# Reading a minibinder against a DUF3558 domain

The target is a DUF3558 domain-containing protein from Lentzea, and the binder is a minibinder.

Target sequence: MNRPKAVDLKTLDPCTLVTPEVKTALGVRLATPGTPDPEYGAGSKACGNNYEDRTYSSAIHTLLNGGVDRLKRTVGEAELTPLQVAGYPAYLDQRETKNIGPACDIYIDAHDGQLLLVSAFAFAEPKATADGACAQATKLANAVGPVLATK

Starting binder sequence: MKFTIDEILDILEEKFDAKYKRYMNLVYKEVKKGGFSDLTEDEIIKKFEKLLEKKAKKYPGSSDKFLRR

Co-folded model of the target and the binder:
């Protein structure tokens, strides 16, 4: 009901969401497959992203070990800001961690029991802010969300 | 061989796994300290891999809340 199209992430390589068009629009210099965290579930994949502008870096993960219900239980509804990404329900968690700088996580409700996680992280600290990390994560989420819908 | 700061960052960005992207602020701070003029590309990579492994153990990322049981 809430999704334009439920997308099974079990076999999705998240780097395929970072198309040449997305790279051009956002200034992505690198989109590199990465080693997934095994606790995200068997088959989880990751894509690391770097930009021509080094203010932020980003990553995209497939989370196969639980969906929105797990997200609300573990991270907590009070910490999450609901939004829409390309028609998908999504949840934003703005973070300020003392020793690694500002970050922002956007969890996209792609499928029952599965989430697409789009994150941005501080890189060049003097320019990076928590609001800026969330702006960057939102730009990436909105750019890859329409591509997700085609899978 | 001398590398500029930007060249060192290019090397490290290409090498580092997606799981380390949340730690790039620490990489940037360490690169700005300098002292790499006598190191090869491989020595730079190994130095920062050790740094990142140590930091990742000490400072788990924001997603660790999601992994709680």
């Amino acid at each position: 009901m809430n999704r334009p199209k439920a997308v099974d992430l079990k076999t999705l390589d998240p780097c395929t969401l970072v198309t040449p068009e997305v790279k051009t629009a956002l200034g992505v210099r690198l989109a590199t497959p990465g080693t997934p965290d095994p606790e995200y579930g068997a088959g989880s994949k990751a894509c690391g992203n770097n930009y021509e502008d080094r203010t932020y870096s980003s990553a995209i993960h497939t989370l196969l070990n639980g969906g929105v219900d797990r997200l609300k239980r573990t991270v907590g509804e009070a910490e999450l800001t609901p939004l829409q990404v390309a028609g998908y329900p999504a949840y934003l968690d703005q973070r300020e961690t003392k020793n690694i700088g500002p970050a922002c996580d956007i969890y996209i409700d792609a499928h029952d029991g599965q989430l697409l996680l789009v994150s941005a992280f501080a890189f060049a600290e003097p320019k990076a802010t928590a609001d800026g990390a969330c702006a960057q994560a939102t730009k990436l989420a909105n750019a890859v969300g329409p591509v997700l819908a085609t899978k | 061989m001398k590398f500029t700061i930007d060249e060192i960052l290019d090397i490290l960005e290409e090498k580092f796994d997606a799981k380390y992207k949340r730690y790039m602020n620490l990489v940037y701070k360490e690169v700005k300290k300098g002292g790499f003029s006598d190191l090869t590309e491989d020595e730079i990579i190994k130095k920062f891999e050790k740094l990142l492994e140590k930091k990742a153990k000490k400072y788990p990322g924001s997603s660790d809340k999601f992994l709680r049981r």

Every structure and every verdict on binding below is computed; none of it has been measured.

## Helices 1 and 2 and the C-terminal loop

What happens when K29F and S63E are made together? In the parent sequence, here the starting design, Lys29 on the binder's helix 2 packs against the target's Glu125 and forms a salt bridge with it. Ser63, in the binder's C-terminal loop, hydrogen-bonds to the target's Tyr40 and packs on it.

Prediction: The pair is expected to reduce affinity greatly, and the parent sequence stays as it is. The model offers no reliable pose, so new contacts can't be described. Phe29 has no charge to pair with Glu125, which probably contributes, but the two edits can't be separated.

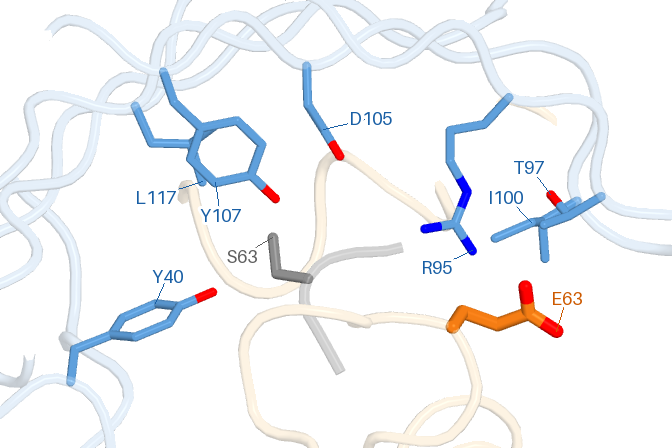
S63E laid onto the earlier design's pose, with the old side chain in gray, the new one in orange and target residues including Tyr40, Arg95 and Thr97 in blue. The close-ups each come from a single predicted structure, whose polar contacts are dashed; some don't hold up in repeat predictions, and the text doesn't count them.

And if D10N, K21E and F66N arrive at once? Asp10 on helix 1 forms salt bridges with the target's Arg29 and Arg54. Lys21 on helix 2 packs on target Gly48, Asn50 and Phe121, hydrogen-bonds to Asn50, and makes a backbone hydrogen bond to Ser57. Phe66 in the C-terminal loop sits among target Leu63, Arg70, Leu71, Tyr107 and Leu115, with a backbone hydrogen bond to Arg70.

Prediction: Affinity is expected to be greatly reduced, and the variant is dropped. Its modelled interface is too uncertain to read. One plausible factor is that Asn66 is smaller and more polar than the ring it replaces among those leucines, though no single edit can be blamed.

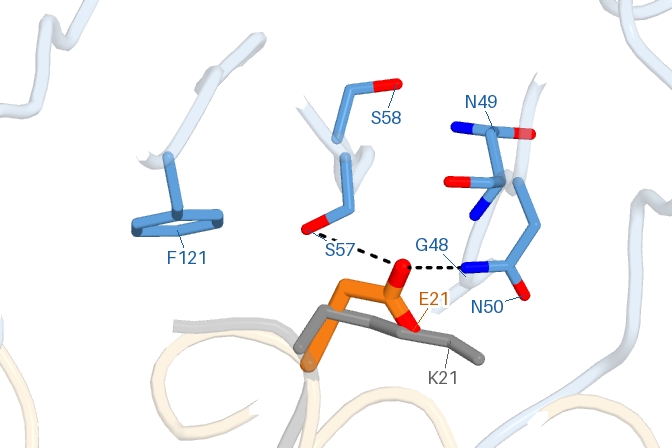
K21E, drawn with target residues Gly48, Asn50, Ser57 and Phe121.

What do E13H, K19Y and N25D do in combination? Glu13 on helix 1 forms salt bridges with target Arg29 and Arg54 and packs on Asn50 and Phe123. Lys19 on helix 2 only grazes target Thr35. Asn25, also on helix 2, packs on target Phe123 and hydrogen-bonds to its backbone.

Prediction: The triple is expected to reduce affinity by a wide margin, so the parent sequence is unchanged. Again there is no trustworthy pose. His13 lacks the firm negative charge that suits two arginines, a likely part of the problem, but the other edits may matter as much.

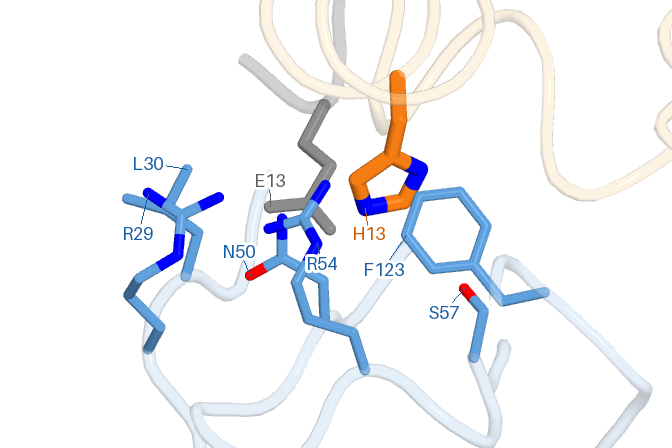
E13H, drawn with target residues Arg29, Asn50, Arg54 and Phe123.

## From Lys21 to the ends of the interface

How does K21I fare alone? It replaces the same helix 2 lysine, which packs on target Gly48, Asn50 and Phe121 and hydrogen-bonds to Asn50.

Prediction: This single edit is expected to reduce affinity, and it is not kept. Ile21 still packs on target Gly48 and Phe121, and now on Ser57, but the hydrogen bonds to Asn50 and Ser57 are gone. Some packing by the binder's Leu9, Ala18 and Tyr28 also disappears. The likely reason is that isoleucine has no polar group to offer Asn50.

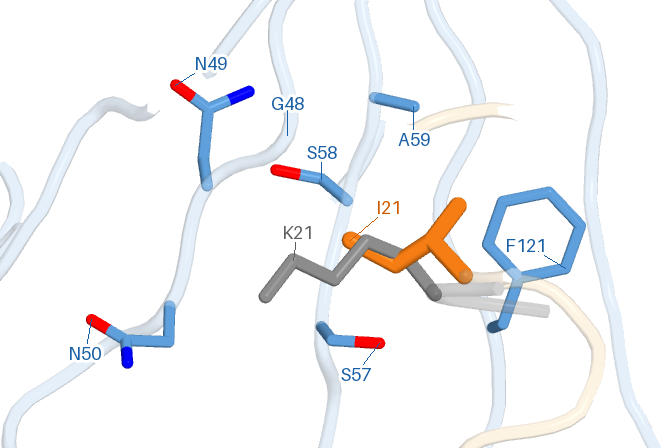
K21I, drawn with target residues Gly48, Asn50, Ser57 and Phe121.

What if D6Y, Y23F and F66M are combined? Asp6, near the start of helix 1, forms a salt bridge with target Arg54. Tyr23 on helix 2 packs on target Ile100, and Phe66 fills the leucine-lined site described above.

Prediction: A large reduction in affinity is expected, and the parent sequence carries on. The binding pose is not dependable enough to list contacts. Tyr6 can't supply the negative charge that Asp6 gives Arg54, which may explain part of the loss; the shares of the other edits are unknown.

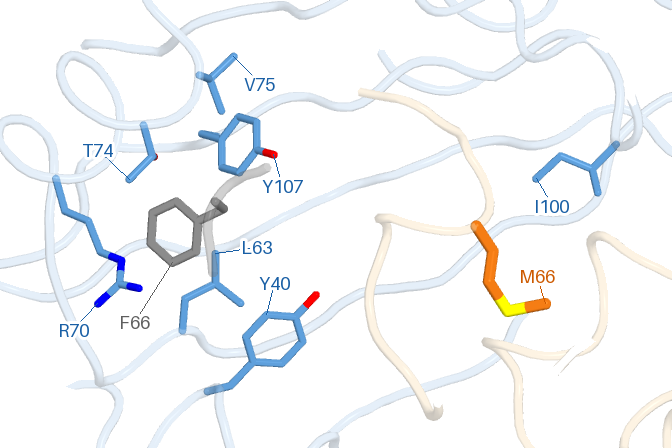
F66M laid onto the earlier design's pose, with target residues Tyr40, Leu63, Arg70 and Tyr107.

What does K65L change? Lys65 in the C-terminal loop forms salt bridges with target Glu79 and Asp93 and packs on Val75 and Arg95, although its charge also lies close to that of Arg95.

Prediction: The edit is expected to reduce affinity, so Lys65 remains. Leu65 makes only a glancing contact with Arg95, and the whole pose shifts. Nearby, the binder's Ser62 gives up its packing on Arg95 and its hydrogen bond to Asp105, while Tyr59 no longer packs on Ile100. Leucine is uncharged, so it can't answer the two target acids.

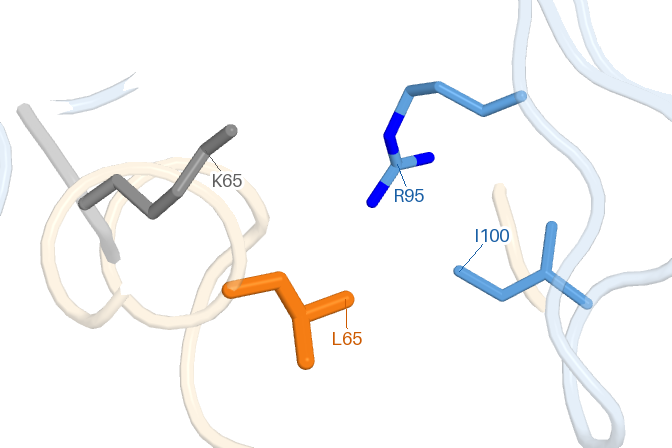
K65L, with the old binder laid onto the new pose and target residues Arg95 and Ile100 drawn.

What follows from E14K with K19G? Glu14 on helix 1 packs on target Leu30. Lys19, at the start of helix 2, lies at the fringe, near target Thr35.

Prediction: Affinity is expected to fall sharply, and neither edit is carried forward. The model finds no convincing placement for this variant. Lys14 adds positive charge in the neighborhood of target Arg29, a plausible source of repulsion, but glycine is also known to loosen helices, and the two effects are not isolated.

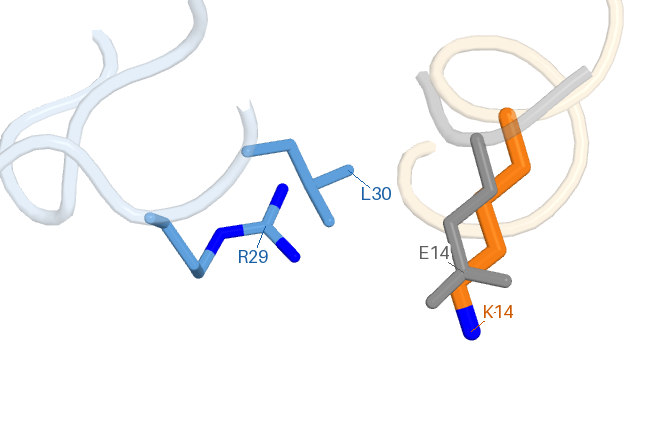
E14K, drawn with target residues Arg29 and Leu30.

## The C-terminal loop and the facing side of helix 2

Can position 66 take a larger ring? F66W is made alone, replacing the phenylalanine that packs on target Leu63, Arg70, Leu71, Tyr107 and Leu115.

Prediction: The edit is expected to enhance affinity, and the parent sequence now carries Trp66. The new side chain packs on target Tyr40, Leu63, Gly66, Arg70, Leu71 and Leu115, and residue 66 gains a hydrogen bond to Asn65 while keeping its backbone hydrogen bond to Arg70. Contact with Tyr107 is lost. Tryptophan's larger aromatic surface probably suits this mostly greasy site.

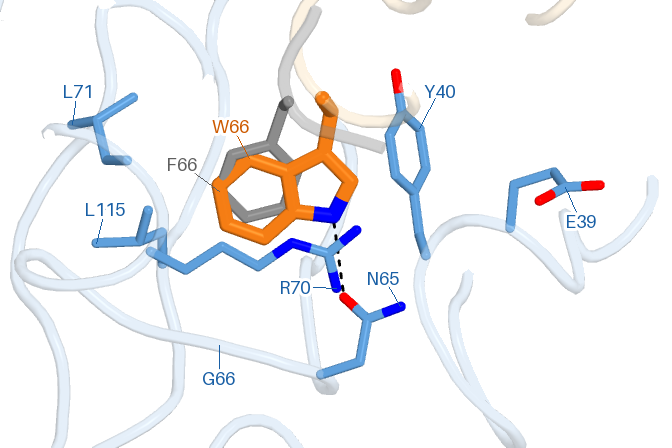
F66W, drawn with target residues Tyr40, Asn65, Arg70, Leu71 and Leu115.

What do M24Y and S63E do together? Met24 on helix 2 packs on target Phe123. Ser63 now only packs on target Tyr40.

Prediction: The pair is expected to enhance affinity and becomes part of the parent sequence. Tyr24 still packs on Phe123. Glu63 makes a backbone hydrogen bond to target Arg95, hydrogen-bonds to Thr97 and Asn99, and packs on Asn99 and Ile100. Glutamate's longer, charged side chain plausibly suits this polar stretch better than serine, but M24Y may share the credit. S63E also appeared beside K29F in a losing variant, so its partner and background matter.

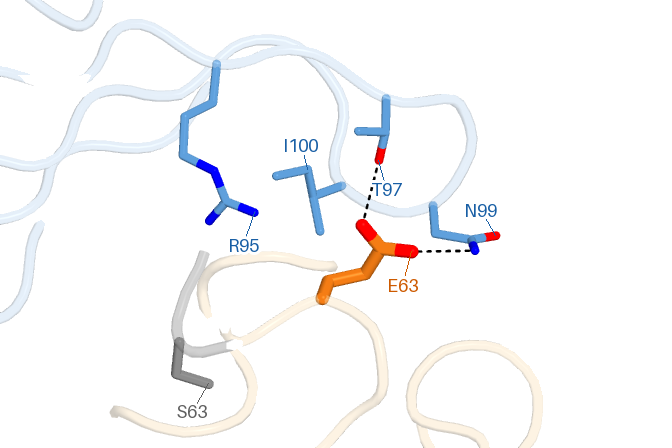
S63E, with the old binder laid onto the new pose and target residues Arg95, Thr97, Asn99 and Ile100 drawn.

How does helix 2 respond to R22P, Y23S and L26K? Arg22 packs on target Ile100 and Phe121, Tyr23 on Ile100, and Leu26 on Asn99.

Prediction: The triple is expected to reduce affinity greatly, leaving the parent sequence alone. No steady interface emerges from the model. Ser23 is too small to cover Ile100 as a tyrosine does, a probable factor, though the other edits could be equally costly.

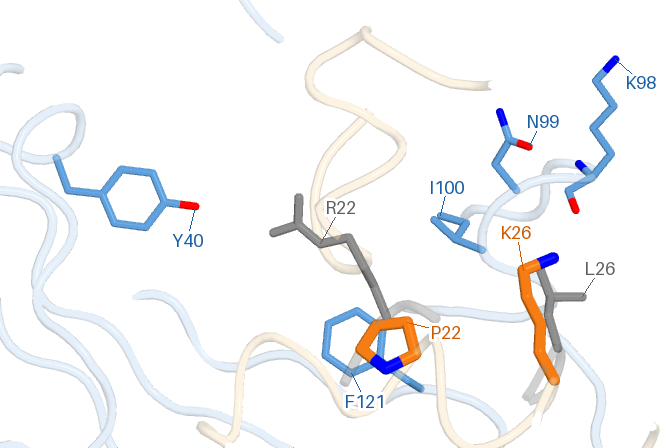
R22P and L26K laid onto the earlier design's pose, with target residues Asn99, Ile100 and Phe121.

What becomes of Y24F with R69L? Tyr24 packs on target Phe123, and Arg69, at the binder's C-terminus, skims target Arg73.

Prediction: Affinity is expected to drop by a large amount, so both original residues stay. The pose is unreliable, and the contacts don't explain the size of the loss: Phe24 differs from Tyr24 only by a hydroxyl, and Arg69 contributes little visible contact.

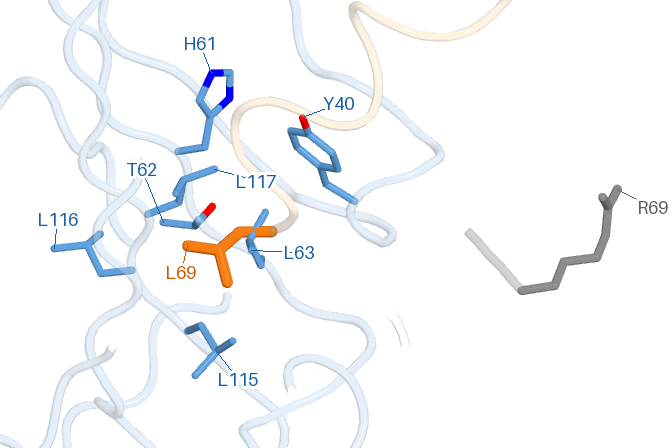
R69L laid onto the earlier design's pose, with target residues Tyr40, Leu63 and Leu115.

What if E63M and K65S are made side by side? Glu63 has the hydrogen bonds to target Arg95, Thr97 and Asn99 just described. Lys65 packs on target Val75 and Arg95 and forms a salt bridge with Asp93.

Prediction: The double is expected to reduce affinity greatly, and the parent sequence is retained. Met63 merely brushes target Glu39, and Ser65 has only faint contact with Thr74, Val75, Asp93 and Arg95. Both edits remove a charge from a polar area, which fits the loss without dividing it between them.

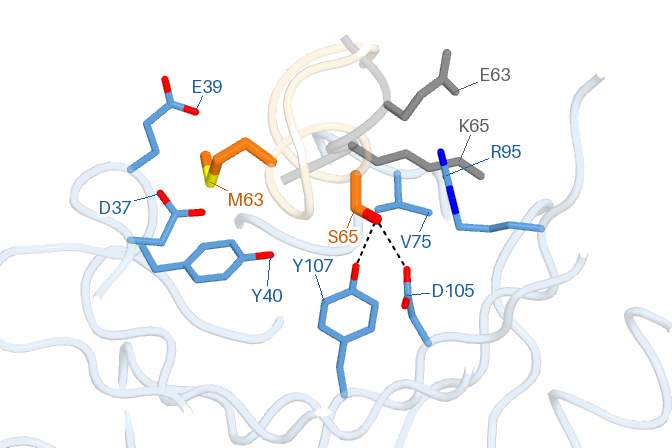
K65S and E63M, drawn with target residues Glu39, Val75 and Arg95.

## The Phe123 edge and the Asn50 patch

What does Y28T do by itself? Tyr28 on helix 2 packs on target Ala124.

Prediction: The edit is expected to reduce affinity, and Tyr28 is kept. Yet Thr28 packs on both Phe123 and Ala124, and the binder's Lys32 gains a hydrogen bond to the backbone of Ala124. Leu9 stops packing on Phe123. Threonine is smaller and lacks an aromatic ring, but the contacts don't clearly account for the result.

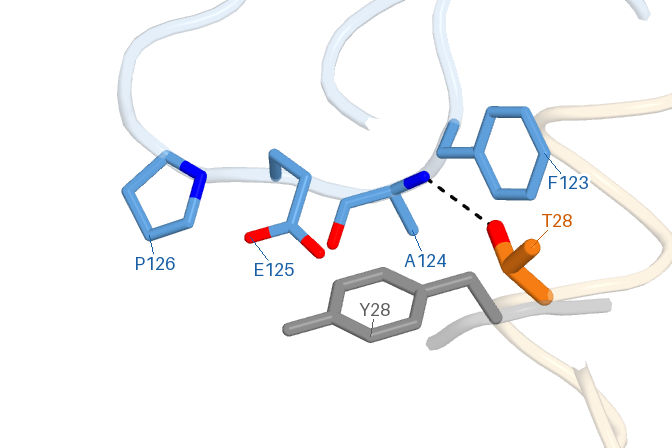
Y28T, drawn with target residues Phe123, Ala124 and Glu125.

Does K21I behave differently in the updated parent sequence? Lys21 now packs on target Gly48, Ser58 and Phe121 and hydrogen-bonds to Asn50.

Prediction: It is expected to reduce affinity greatly, a larger loss than in the starting design, and is not adopted. Ile21 packs on target Asn49 and Ser57 but has no hydrogen bond to Asn50. The binder's Leu12 and Glu13 lose their packing on Phe123, and Asn25 loses its hydrogen bond to that residue's backbone. As before, a purely greasy side chain seems a poor match for this polar patch.

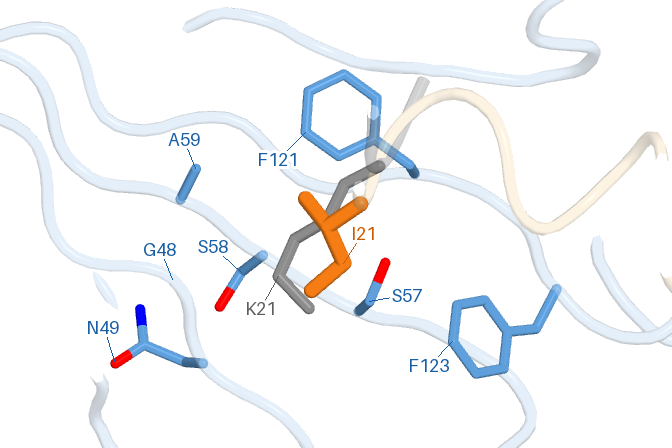
K21I, drawn with target residues Asn49, Ser57, Phe121 and Phe123.

What happens when N25Y, L26P and Y28T come together on helix 2? Asn25 packs on target Ala122 and hydrogen-bonds to the backbone of Phe123; Leu26 packs on Asn99, and Tyr28 on Ala124.

Prediction: The triple is expected to enhance affinity, and all three edits enter the parent sequence. Tyr25 packs on target Gly101, Pro102, Ala122 and Phe123, Pro26 on Ile100, and Thr28 on Phe123 and Ala124, with a hydrogen bond to the backbone of Phe123. Lys32 gains a salt bridge with Glu125. Tyr25's broad ring may help most, but that isn't isolated; Y28T alone was unfavorable, so its value appears to depend on context.

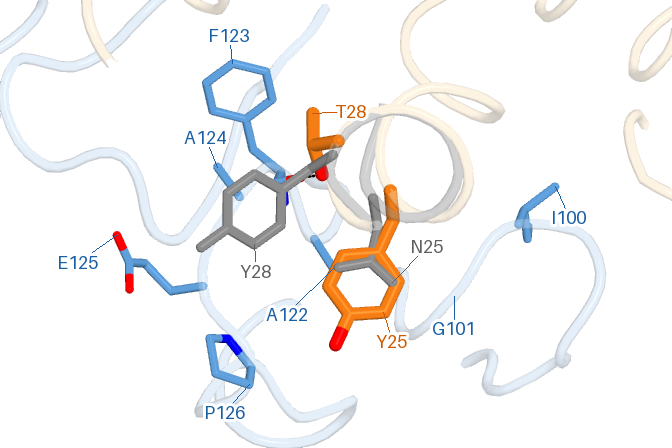
N25Y and Y28T, drawn with target residues Gly101, Ala122, Phe123 and Ala124.

What do Y25S, T28Y and V31I do to the same stretch? Tyr25 and Thr28 make the contacts just listed, while Val31 has no steady contact with the target.

Prediction: A large reduction in affinity is expected, and the parent sequence holds. Ser25 packs only on target Ala122, Tyr28 only on Ala124, and Ile31 still touches nothing steadily. Lys32 loses its hydrogen bond to Ala124 and its salt bridge with Glu125. Serine's small size probably leaves much of Tyr25's surface uncovered, though the loss belongs to the set.

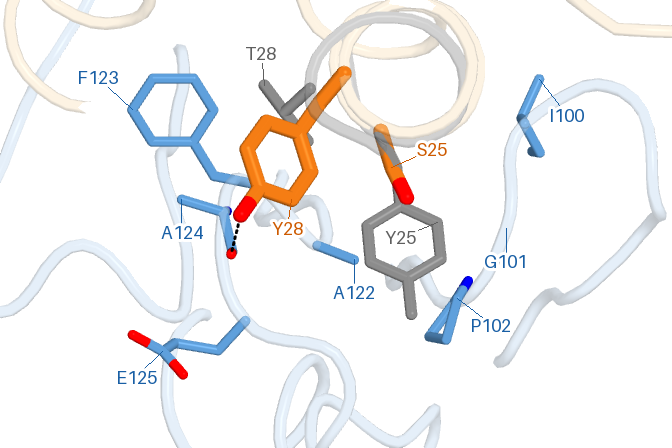
Y25S and T28Y, drawn with target residues Gly101, Pro102, Phe123 and Glu125.

How does E13F alter helix 1? Glu13 forms salt bridges with target Arg29 and Arg54, packs on Asn50 and Phe123, and makes a backbone hydrogen bond to Asn50.

Prediction: The edit is expected to reduce affinity, so Glu13 stays. Phe13 packs on target Asn50, Tyr51, Asp53, Arg54 and Phe123 and keeps the backbone hydrogen bond, and the binder's Phe16 gains packing too. Even so, an uncharged ring can't form salt bridges with Arg29 and Arg54, and the added packing apparently doesn't compensate.

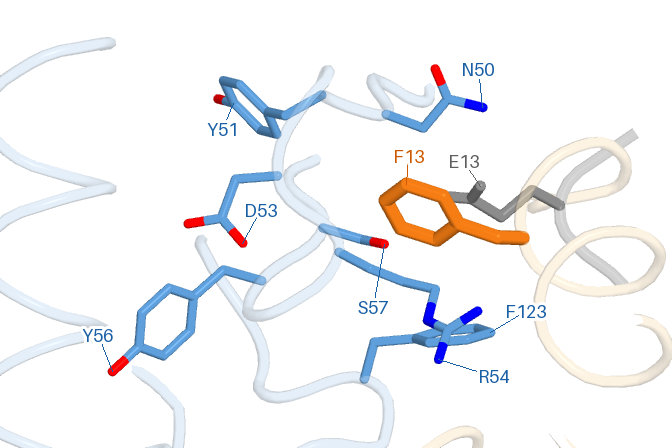
E13F, drawn with target residues Asn50, Tyr51, Arg54 and Phe123.

The best design overall is therefore the parent sequence carrying M24Y, N25Y, L26P, Y28T, S63E and F66W. Its modelled interface is confident, and it is expected to bind with greatly enhanced affinity compared with the start.

Final binder sequence: MKFTIDEILDILEEKFDAKYKRYYYPVTKEVKKGGFSDLTEDEIIKKFEKLLEKKAKKYPGSEDKWLRR

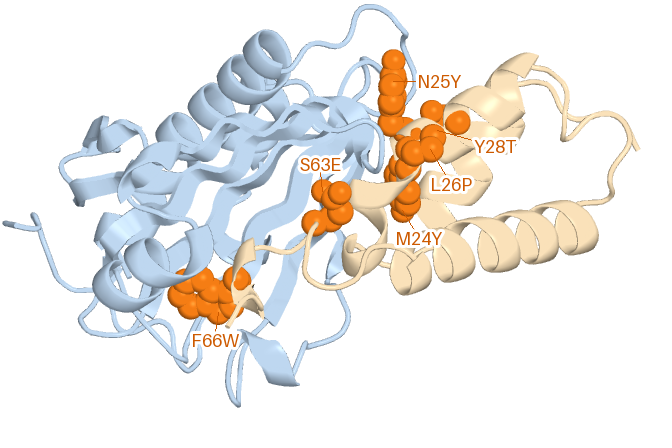
The whole final complex, with the target in pale blue, the binder in pale orange and the side chains that differ from the start as orange spheres.

## What this target wants from a binder

The predictions favor acids on helix 1 facing the target's Arg29 and Arg54. Glu13 has the clearest support, since E13F alone is unfavorable; Asp6 and Asp10 make similar salt bridges but were changed only in groups. At position 21 they favor lysine, which combines packing with a hydrogen bond to Asn50. Isoleucine there loses in both backgrounds.

In the C-terminal loop, a large aromatic side chain at position 66 suits the site around Leu63, Leu71 and Leu115, with tryptophan preferred to phenylalanine. Lys65 appears valuable beside Asp93, and replacing it with leucine is unfavorable. Glu63 looks well matched to Arg95, Thr97 and Asn99, but was never tested alone.

On helix 2, aromatic residues at 23, 24 and 25 cover Ile100 and the Phe123 edge, though evidence for each comes only from combined edits. Pro26 and Thr28 are favored alongside Tyr25; Thr28 without those partners is not, so neither is a general rule.

What the predictions advise against is trading a paired charge for a greasy side chain, even when packing increases, or shrinking the aromatic residues that cover the target's greasy surface.